Researcher: The target is a DUF47 family protein from Betaproteobacteria: MGWFDGRLRDDSRFITMLIAQAAKSVEGIRYLVATLEAVDEDTIKALRTLAEEASELRRVLIDELHKTFITPLDREDIFNLSHCFEDMVTYALTTMEEMNILRVDADDYVRQMVRLVWEEAEQLELAILRLAKNPRVAGDHAHEVRKLERRVERLYRASIKDLFASATDPQRLPGLFYRREVYRHISNMSDRADSAANVFGMVVMKLT

The starting binder is a nanobody: EVQLVESGGGLVQAGGSLRLSCVASGIIVEKSALAWYRQPPGNERDWVATILGGTTYYADSVKGRFTVSRDNAKNTLYLQMNSLEPEDTATYYCWDQWNKIWGQGTLVTVSS

Modelled complex:
Amino acid sequence: MGWFDGRLRDDSRFITMLIAQAAKSVEGIRYLVATLEAVDEDTIKALRTLAEEASELRRVLIDELHKTFITPLDREDIFNLSHCFEDMVTYALTTMEEMNILRVDADDYVRQMVRLVWEEAEQLELAILRLAKNPRVAGDHAHEVRKLERRVERLYRASIKDLFASATDPQRLPGLFYRREVYRHISNMSDRADSAANVFGMVVMKLT
Amino acid sequence: EVQLVESGGGLVQAGGSLRLSCVASGIIVEKSALAWYRQPPGNERDWVATILGGTTYYADSVKGRFTVSRDNAKNTLYLQMNSLEPEDTATYYCWDQWNKIWGQGTLVTVSS
């Protein structure tokens, strides 16, 4: 029993802010999923607004950290979770922007990886919602994120193998690199979710 | 084995309304990523709306006029189209994003 009611009171303010960031991450990635076949200037503008909202939520949290001497969780853990949640939205936006700029349409790899990253984001939201009262359950959600990230990593490797298997025409090489860049951005979203899961694992160990 | 069957298309006067249906089998509509697309004559397929996780998204061109809904008991997706304009003339398709299945489409013609 490493934490007490006083920590829960302070904890609930930062936990509330992290919940809002996690919810924004889910919202941003869900928007990418919902519009994956409809990438244009209007859908990019909408996702950019979500990314700006994510940045504002993090800015508010960072300002609060500066004002708070005693925090309910290690300051580094709060900072790292906040950073990972914002990065997930930023990579979602970058993915959509690159698909538009480079004229890369969604294929089966893109659809499957983005769907899995959406599941990772949902598991992270559940983890933060349960952290204060049920830290071991929060840990189970974090473990699920790591399982999902391994599936994304396998899909990413398969996508790279398939791209190189078709790299026989020099005139098509730029298009292959463009598509690889899109795959890489989605893999990076998953890596941010996995990083958050690792922080949850450490926080759960500290609380139990 | 996933099948999507659209219906409800037809000829309608400008300013009128239609409701399209997409009956699904092999999936659970409530838990699916489903969308409406349309293909105007001689043009590419355009996104109209998506329903995902109970949240609905709309293209700017149809926002405020079109509404997506679902009936989970009938496993059916609906598109309510109001204030129809001749530019809404198209074949309308239901799309299952996870299984990459298109319906066969239903033609909507809006006359002036």
């Amino acid at each position: 029993m490493g934490w007490f009611d006083g920590r829960l009171r302070d904890d609930s303010r930062f936990i509330t802010m992290l919940i809002a960031q996690a919810a924004k991450s889910v919202e941003g990635i869900r928007y990418l999923v919902a519009t994956l076949e409809a990438v244009d200037e209007d859908t990019i503008k909408a996702l950019r607004t979500l990314a700006e909202e994510a940045s504002e939520l993090r800015r508010v949290l960072i300002d609060e950290l500066h004002k708070t001497f005693i925090t309910p969780l290690d300051r580094e853990d709060i900072f790292n979770l906040s950073h990972c949640f914002e990065d997930m939205v930023t990579y979602a936006l970058t993915t959509m922007e690159e698909m538009n700029i480079l004229r890369v349409d969604a294929d089966d790899y893109v659809r499957q990886m983005v769907r899995l990253v959406w599941e990772e984001a949902e598991q992270l939201e559940l983890a933060i919602l349960r952290l204060a009262k049920n830290p071991r359950v929060a840990g189970d959600h974090a473990h699920e994120v790591r399982k999902l990230e391994r599936r994304v990593e396998r899909l990413y490797r398969a996508s790279i193998k398939d791209l190189f298997a078709s790299a026989t025409d020099p005139q098509r090489l730029p298009g292959l690199f463009y598509r690889r860049e899109v795959y890489r951005h989605i893999s990076n979203m998953s890596d941010r979710a996995d990083s958050a899961a690792n922080v949850f694992g450490m926080v759960v160990m500290k609380l139990t | 084995e996933v099948q999507l069957v659209e219906s409800g298309g037809g000829l309608v006067q400008a300013g009128g309304s239609l409701r399209l249906s997409c009956v699904a089998s092999g999936i659970i509509v409530e838990k699916s990523a489903l969308a409406w697309y349309r293909q105007p004559p001689g043009n590419e397929r355009d996104w109209v709306a998506t329903i995902l996780g109970g949240t609905t998204y709309y293209a700017d061109s149809v926002k405020g006029r079109f509404t997506v809904s679902r009936d989970n008991a009938k496993n059916t997706l609906y598109l309510q189209m109001n204030s129809l304009e001749p530019e809404d003339t198209a074949t309308y398709y239901c799309w299952d994003q996870w299984n990459k299945i298109w319906g066969q489409g239903t033609l909507v013609t809006v006359s002036s």

Where do they meet?

Modeller: On a mostly helical patch of the target. The structures and binding effects here all come from computation, not measurement. Numbering is sequential along each chain, not an antibody scheme.

The binder's CDR2 lies against target Arg30, Tyr31, Val33, Ala34 and Trp118, while CDR3 reaches target Val33, Asp108, Arg111 and Arg115. Its framework meets the target between Thr35 and Thr43.

Researcher: Call the best design so far the template. How does L52Y/W98I change affinity for the target?

Modeller: It probably lowers it sharply. Binder Leu52 nestles among target Arg30, Val33, Ala34 and Trp118, and binder Trp98 rests on target Val33 and Arg115. The variant has no reliable bound arrangement. Tyrosine may crowd its site or isoleucine may cover too little, but this pair cannot separate the two.

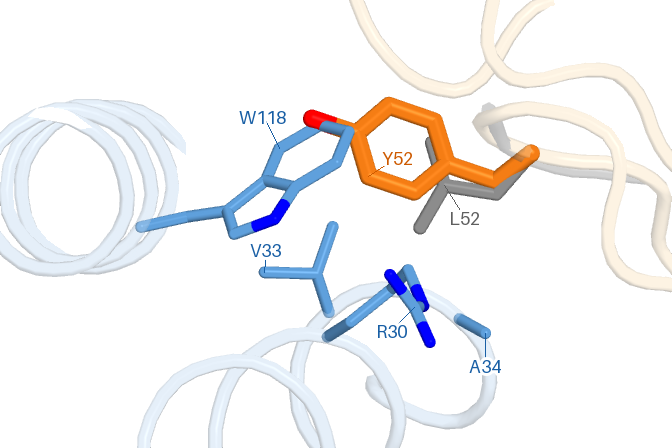
L52Y overlaid on the template's pose near target Arg30, Val33, Ala34 and Trp118, with the old side chain gray, the new orange and the target's residues blue. Dashes in these pictures mark polar contacts in a single prediction; the text goes by what most predictions agree on, which may be fewer bonds.

Researcher: What happens to binding in the Y57F variant?

Modeller: It likely goes far down. Binder Tyr57 hydrogen-bonds to target Arg30 and lies against Tyr31 and Ala34. Phenylalanine lacks only the hydroxyl, yet the binder can no longer be placed with confidence, suggesting that the hydrogen bond matters.

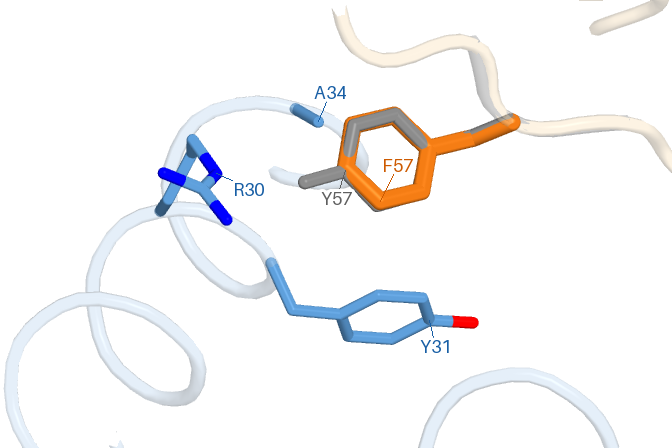
Y57F overlaid on the template's pose, with target Arg30, Tyr31 and Ala34.

Researcher: Before I put L52N/Y57I on the order sheet, does it hurt binding?

Modeller: Yes, predicted binding suffers badly, and no convincing pose emerges. Asparagine puts a polar amide in leucine's largely nonpolar niche, while isoleucine lacks tyrosine's ring and hydroxyl. Either could be responsible.

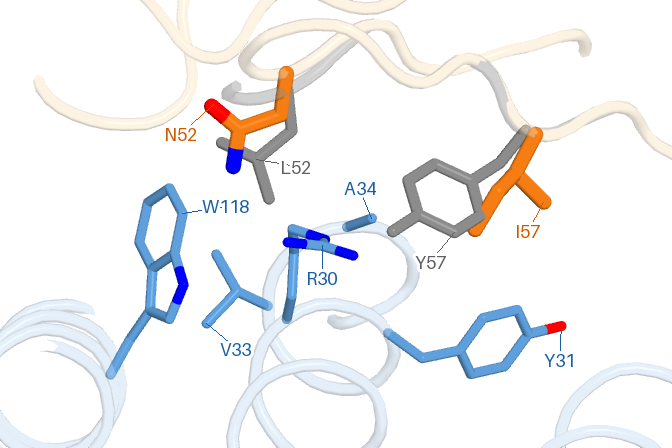
L52N/Y57I overlaid on the template's pose, with target Arg30, Tyr31, Val33, Ala34 and Trp118.

Researcher: Is binding enhanced by Q97V?

Modeller: No, it is predicted to be greatly diminished. Binder Gln97 hydrogen-bonds to the backbone of target Val33. Valine's side chain cannot do that, which may be why the binder's placement becomes uncertain.

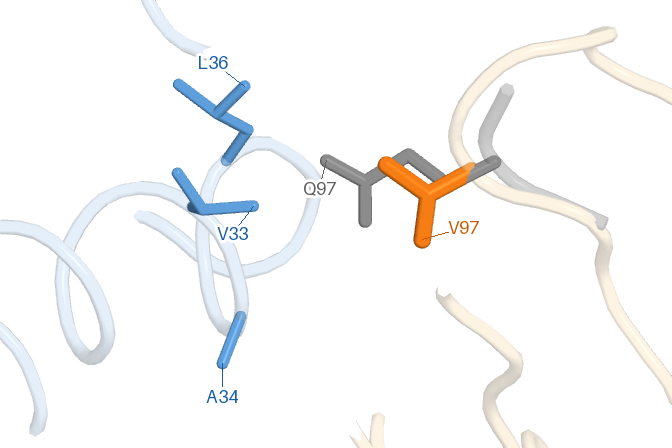
Q97V beside target Val33, Ala34 and Leu36.

Researcher: How does K100W change affinity?

Modeller: It probably lowers it, so the starting design remains the template. Binder Lys100, in CDR3, forms a salt bridge with target Asp108 but sits near the similarly positive Arg111. Tryptophan touches target Glu37 and Arg111, losing the bridge and adding bulk that apparently does not compensate.

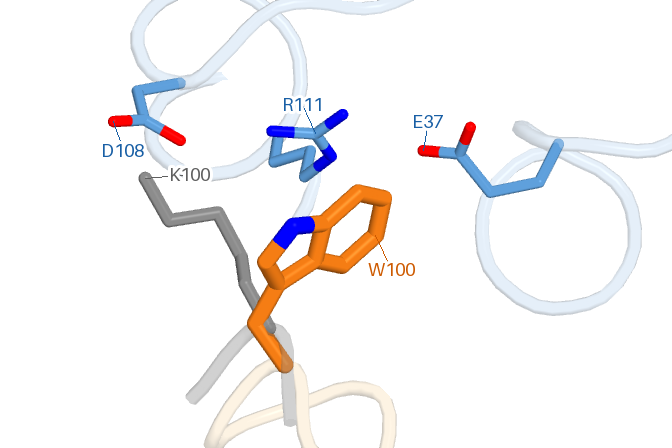
K100W with target Glu37, Asp108 and Arg111.

Researcher: What happens to binding with K100N?

Modeller: It likely goes up, and this becomes the template. Asparagine also loses the bridge but stays against target Arg111, which binder Trp95 now touches too. Relieving repulsion may help, but tryptophan is also uncharged, so smaller size or polarity probably contributes.

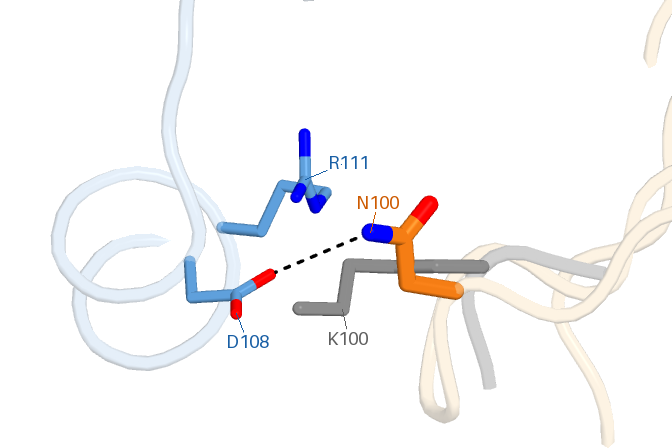
K100N with target Asp108 and Arg111.

Researcher: Before I order L52F/T55I, does it hurt binding?

Modeller: Yes, binding is expected to suffer. In CDR2, Phe52 contacts target Arg30, Val33 and Trp118 but loses leucine's contact with Ala34. Binder Ile55 leans on target Arg30, as threonine does. The ring may fit less well, though neither edit is isolated.

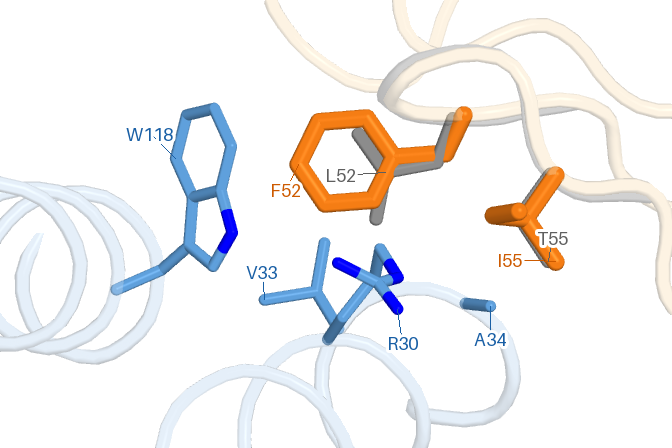
L52F/T55I with target Arg30, Val33, Ala34 and Trp118.

Researcher: Is binding enhanced by V29I/T55V?

Modeller: Yes, enhanced in the prediction, and both edits join the template. Binder position 29, in CDR1, makes no lasting target contact before or after. Binder Val55 keeps threonine's contact with target Arg30, with a methyl replacing the hydroxyl. That might suit arginine's hydrocarbon stem, but the contacts do not reveal which edit helps.

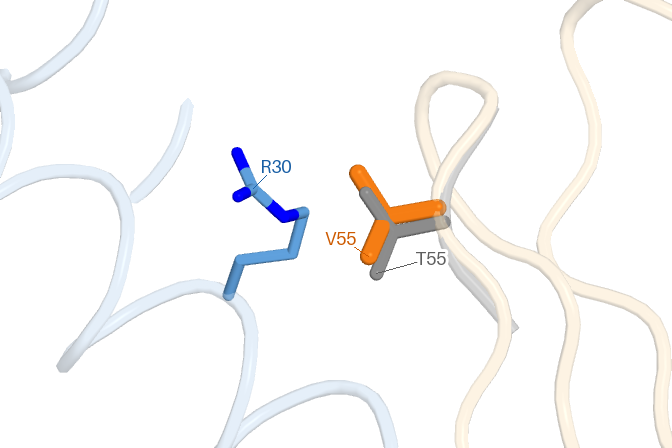
T55V beside target Arg30.

Researcher: How does G53S/N100A change affinity?

Modeller: It probably raises it, and both edits carry forward. Binder Gly53, in CDR2, only grazes target Trp118, whereas serine settles against it. Binder Ala100 pulls back from target Arg111, just brushing it and Asp108. The gain could reflect added packing, less crowding or both.

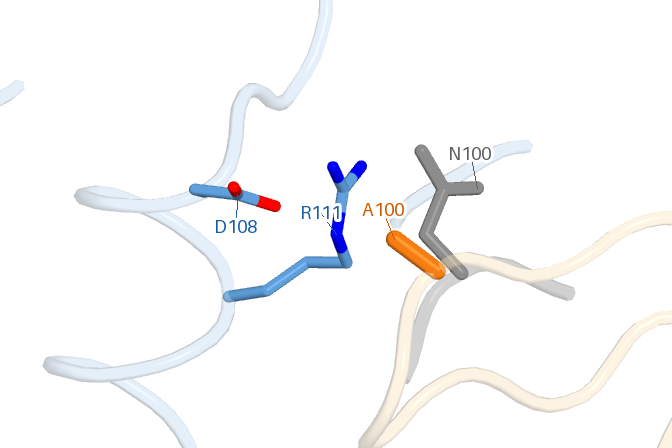
N100A with target Asp108 and Arg111.

Researcher: What happens to binding in the A33N/S53D variant?

Modeller: It likely stays about the same, so the template stands. Binder Ala33, in CDR1, has no consistent target contact, and asparagine only skims target Val33 and Ala34. Binder Asp53 keeps serine's contact with target Trp118 but brings negative charge near Glu122. These effects may be small or may cancel.

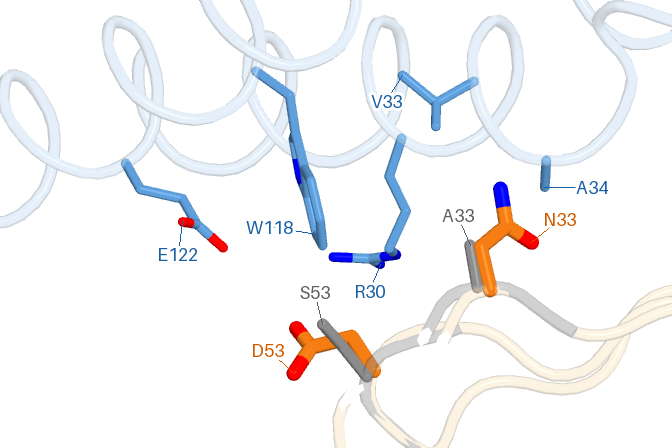
A33N/S53D with target Arg30, Val33, Ala34, Trp118 and Glu122.

Researcher: Before L52T/Y57G goes on the order sheet, does it hurt binding?

Modeller: Yes, computed binding suffers severely, with no dependable pose. Threonine offers less nonpolar surface than leucine toward target Val33 and Trp118, and glycine removes the side chain that bonds to target Arg30. Both losses plausibly contribute.

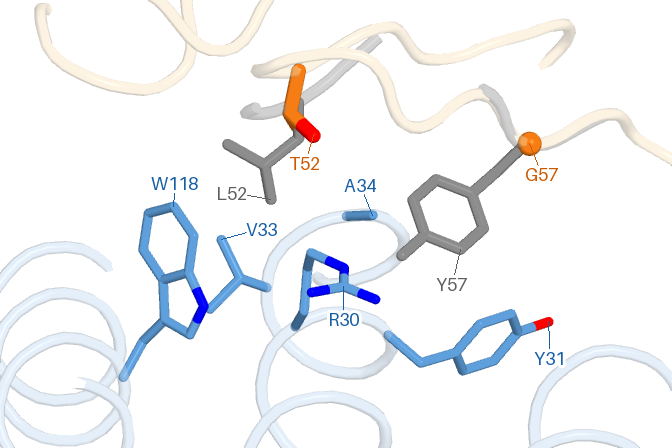
L52T/Y57G overlaid on the template's pose, with target Arg30, Tyr31, Val33, Ala34 and Trp118.

Researcher: Is binding enhanced by W98F?

Modeller: Yes, modelled binding is enhanced, and the edit enters the template. Binder Trp98 by now touches target Val33, Arg115 and Trp118, and phenylalanine keeps the same partners. Its smaller ring may fit more comfortably, though the contacts alone do not explain the gain.

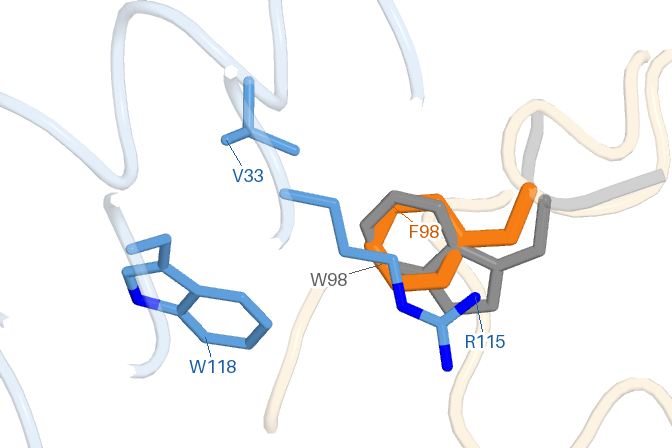
W98F with target Val33, Arg115 and Trp118.

Researcher: How does L52Y alone change affinity?

Modeller: It probably lowers it steeply. Like leucine in this template, tyrosine touches target Arg30, Val33 and Trp118, and binder Gln97 even gains a hydrogen bond to target Glu37. The contacts leave the loss unexplained, although a rigid ring may be the wrong shape here. This edit could account for the L52Y/W98I result, so W98I's own effect remains unknown.

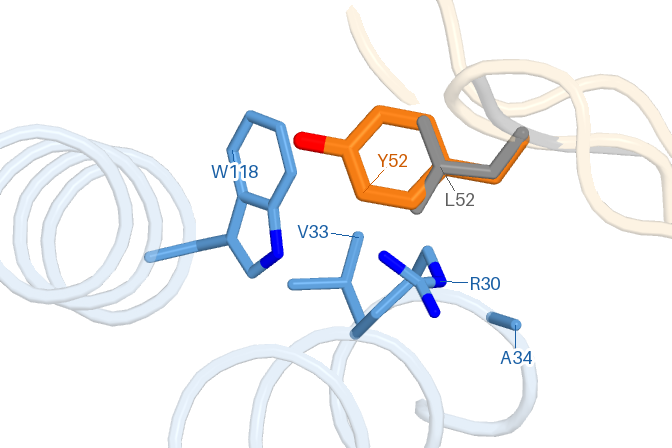
L52Y with target Arg30, Val33, Ala34 and Trp118.

Researcher: What happens to binding with F98K?

Modeller: It likely drops a long way, and the pose becomes unreliable. Binder Phe98 presents a flat, nonpolar face to target Val33, Arg115 and Trp118. Lysine gives that up and may also repel the arginine.

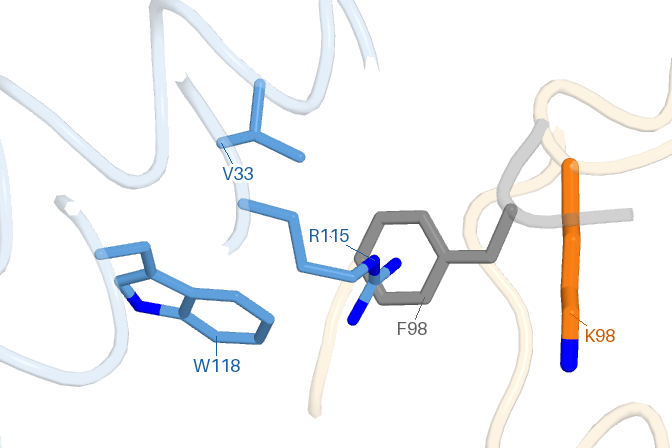
F98K with target Val33, Arg115 and Trp118.

Researcher: Before I order F98D, does it hurt binding?

Modeller: Yes, predicted binding suffers heavily, again without a trustworthy pose. Aspartate could in principle pair with target Arg115, but it cannot replace the ring against Val33 and Trp118. Since both charges fare badly, nonpolar packing seems to be what matters here.

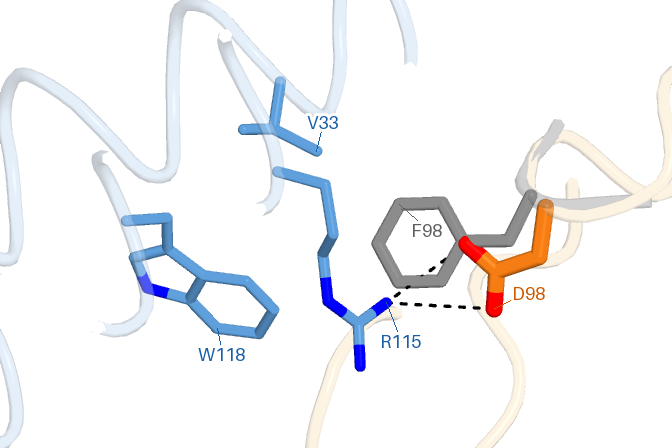
F98D with target Val33, Arg115 and Trp118.

Researcher: Which design comes out best overall?

Modeller: The template carrying V29I/G53S/T55V/W98F/K100A. It is predicted to bind far better than the start, with a confidently modelled interface: EVQLVESGGGLVQAGGSLRLSCVASGIIIEKSALAWYRQPPGNERDWVATILSGVTYYADSVKGRFTVSRDNAKNTLYLQMNSLEPEDTATYYCWDQFNAIWGQGTLVTVSS

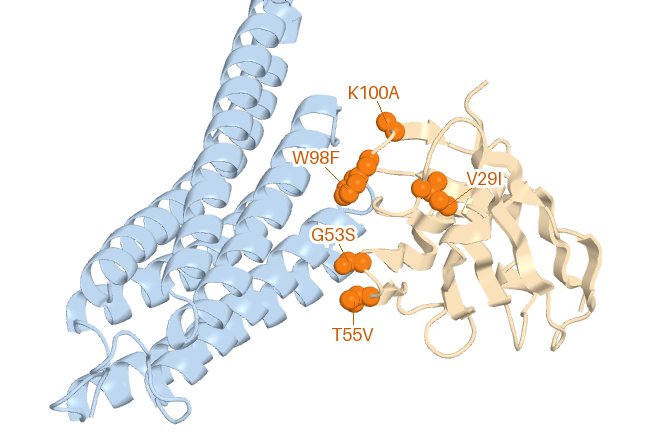
The final complex, with the target pale blue, the binder pale orange and side chains that differ from the start as orange spheres.

Researcher: What does this target want from a binder?

Modeller: The predictions favor aliphatic Leu52 and aromatic Phe98 on the binder, both against target Val33 and Trp118. They also favor keeping the hydrogen bonds from binder Tyr57 to target Arg30 and from binder Gln97 to the target's Val33 backbone. Binder Tyr37, Trp47, Thr50, Asp60 and Trp95 also make contact, but no variant tests them.

Around that core, they favor a small, neutral residue at binder position 100, near target Arg111. Binder Ile29, Ser53, Val55 and Ala100 are supported only as parts of paired edits. They argue against rings at binder position 52, losing the hydroxyl at 57 or the amide at 97, either charge at 98, and a bulky tryptophan at 100.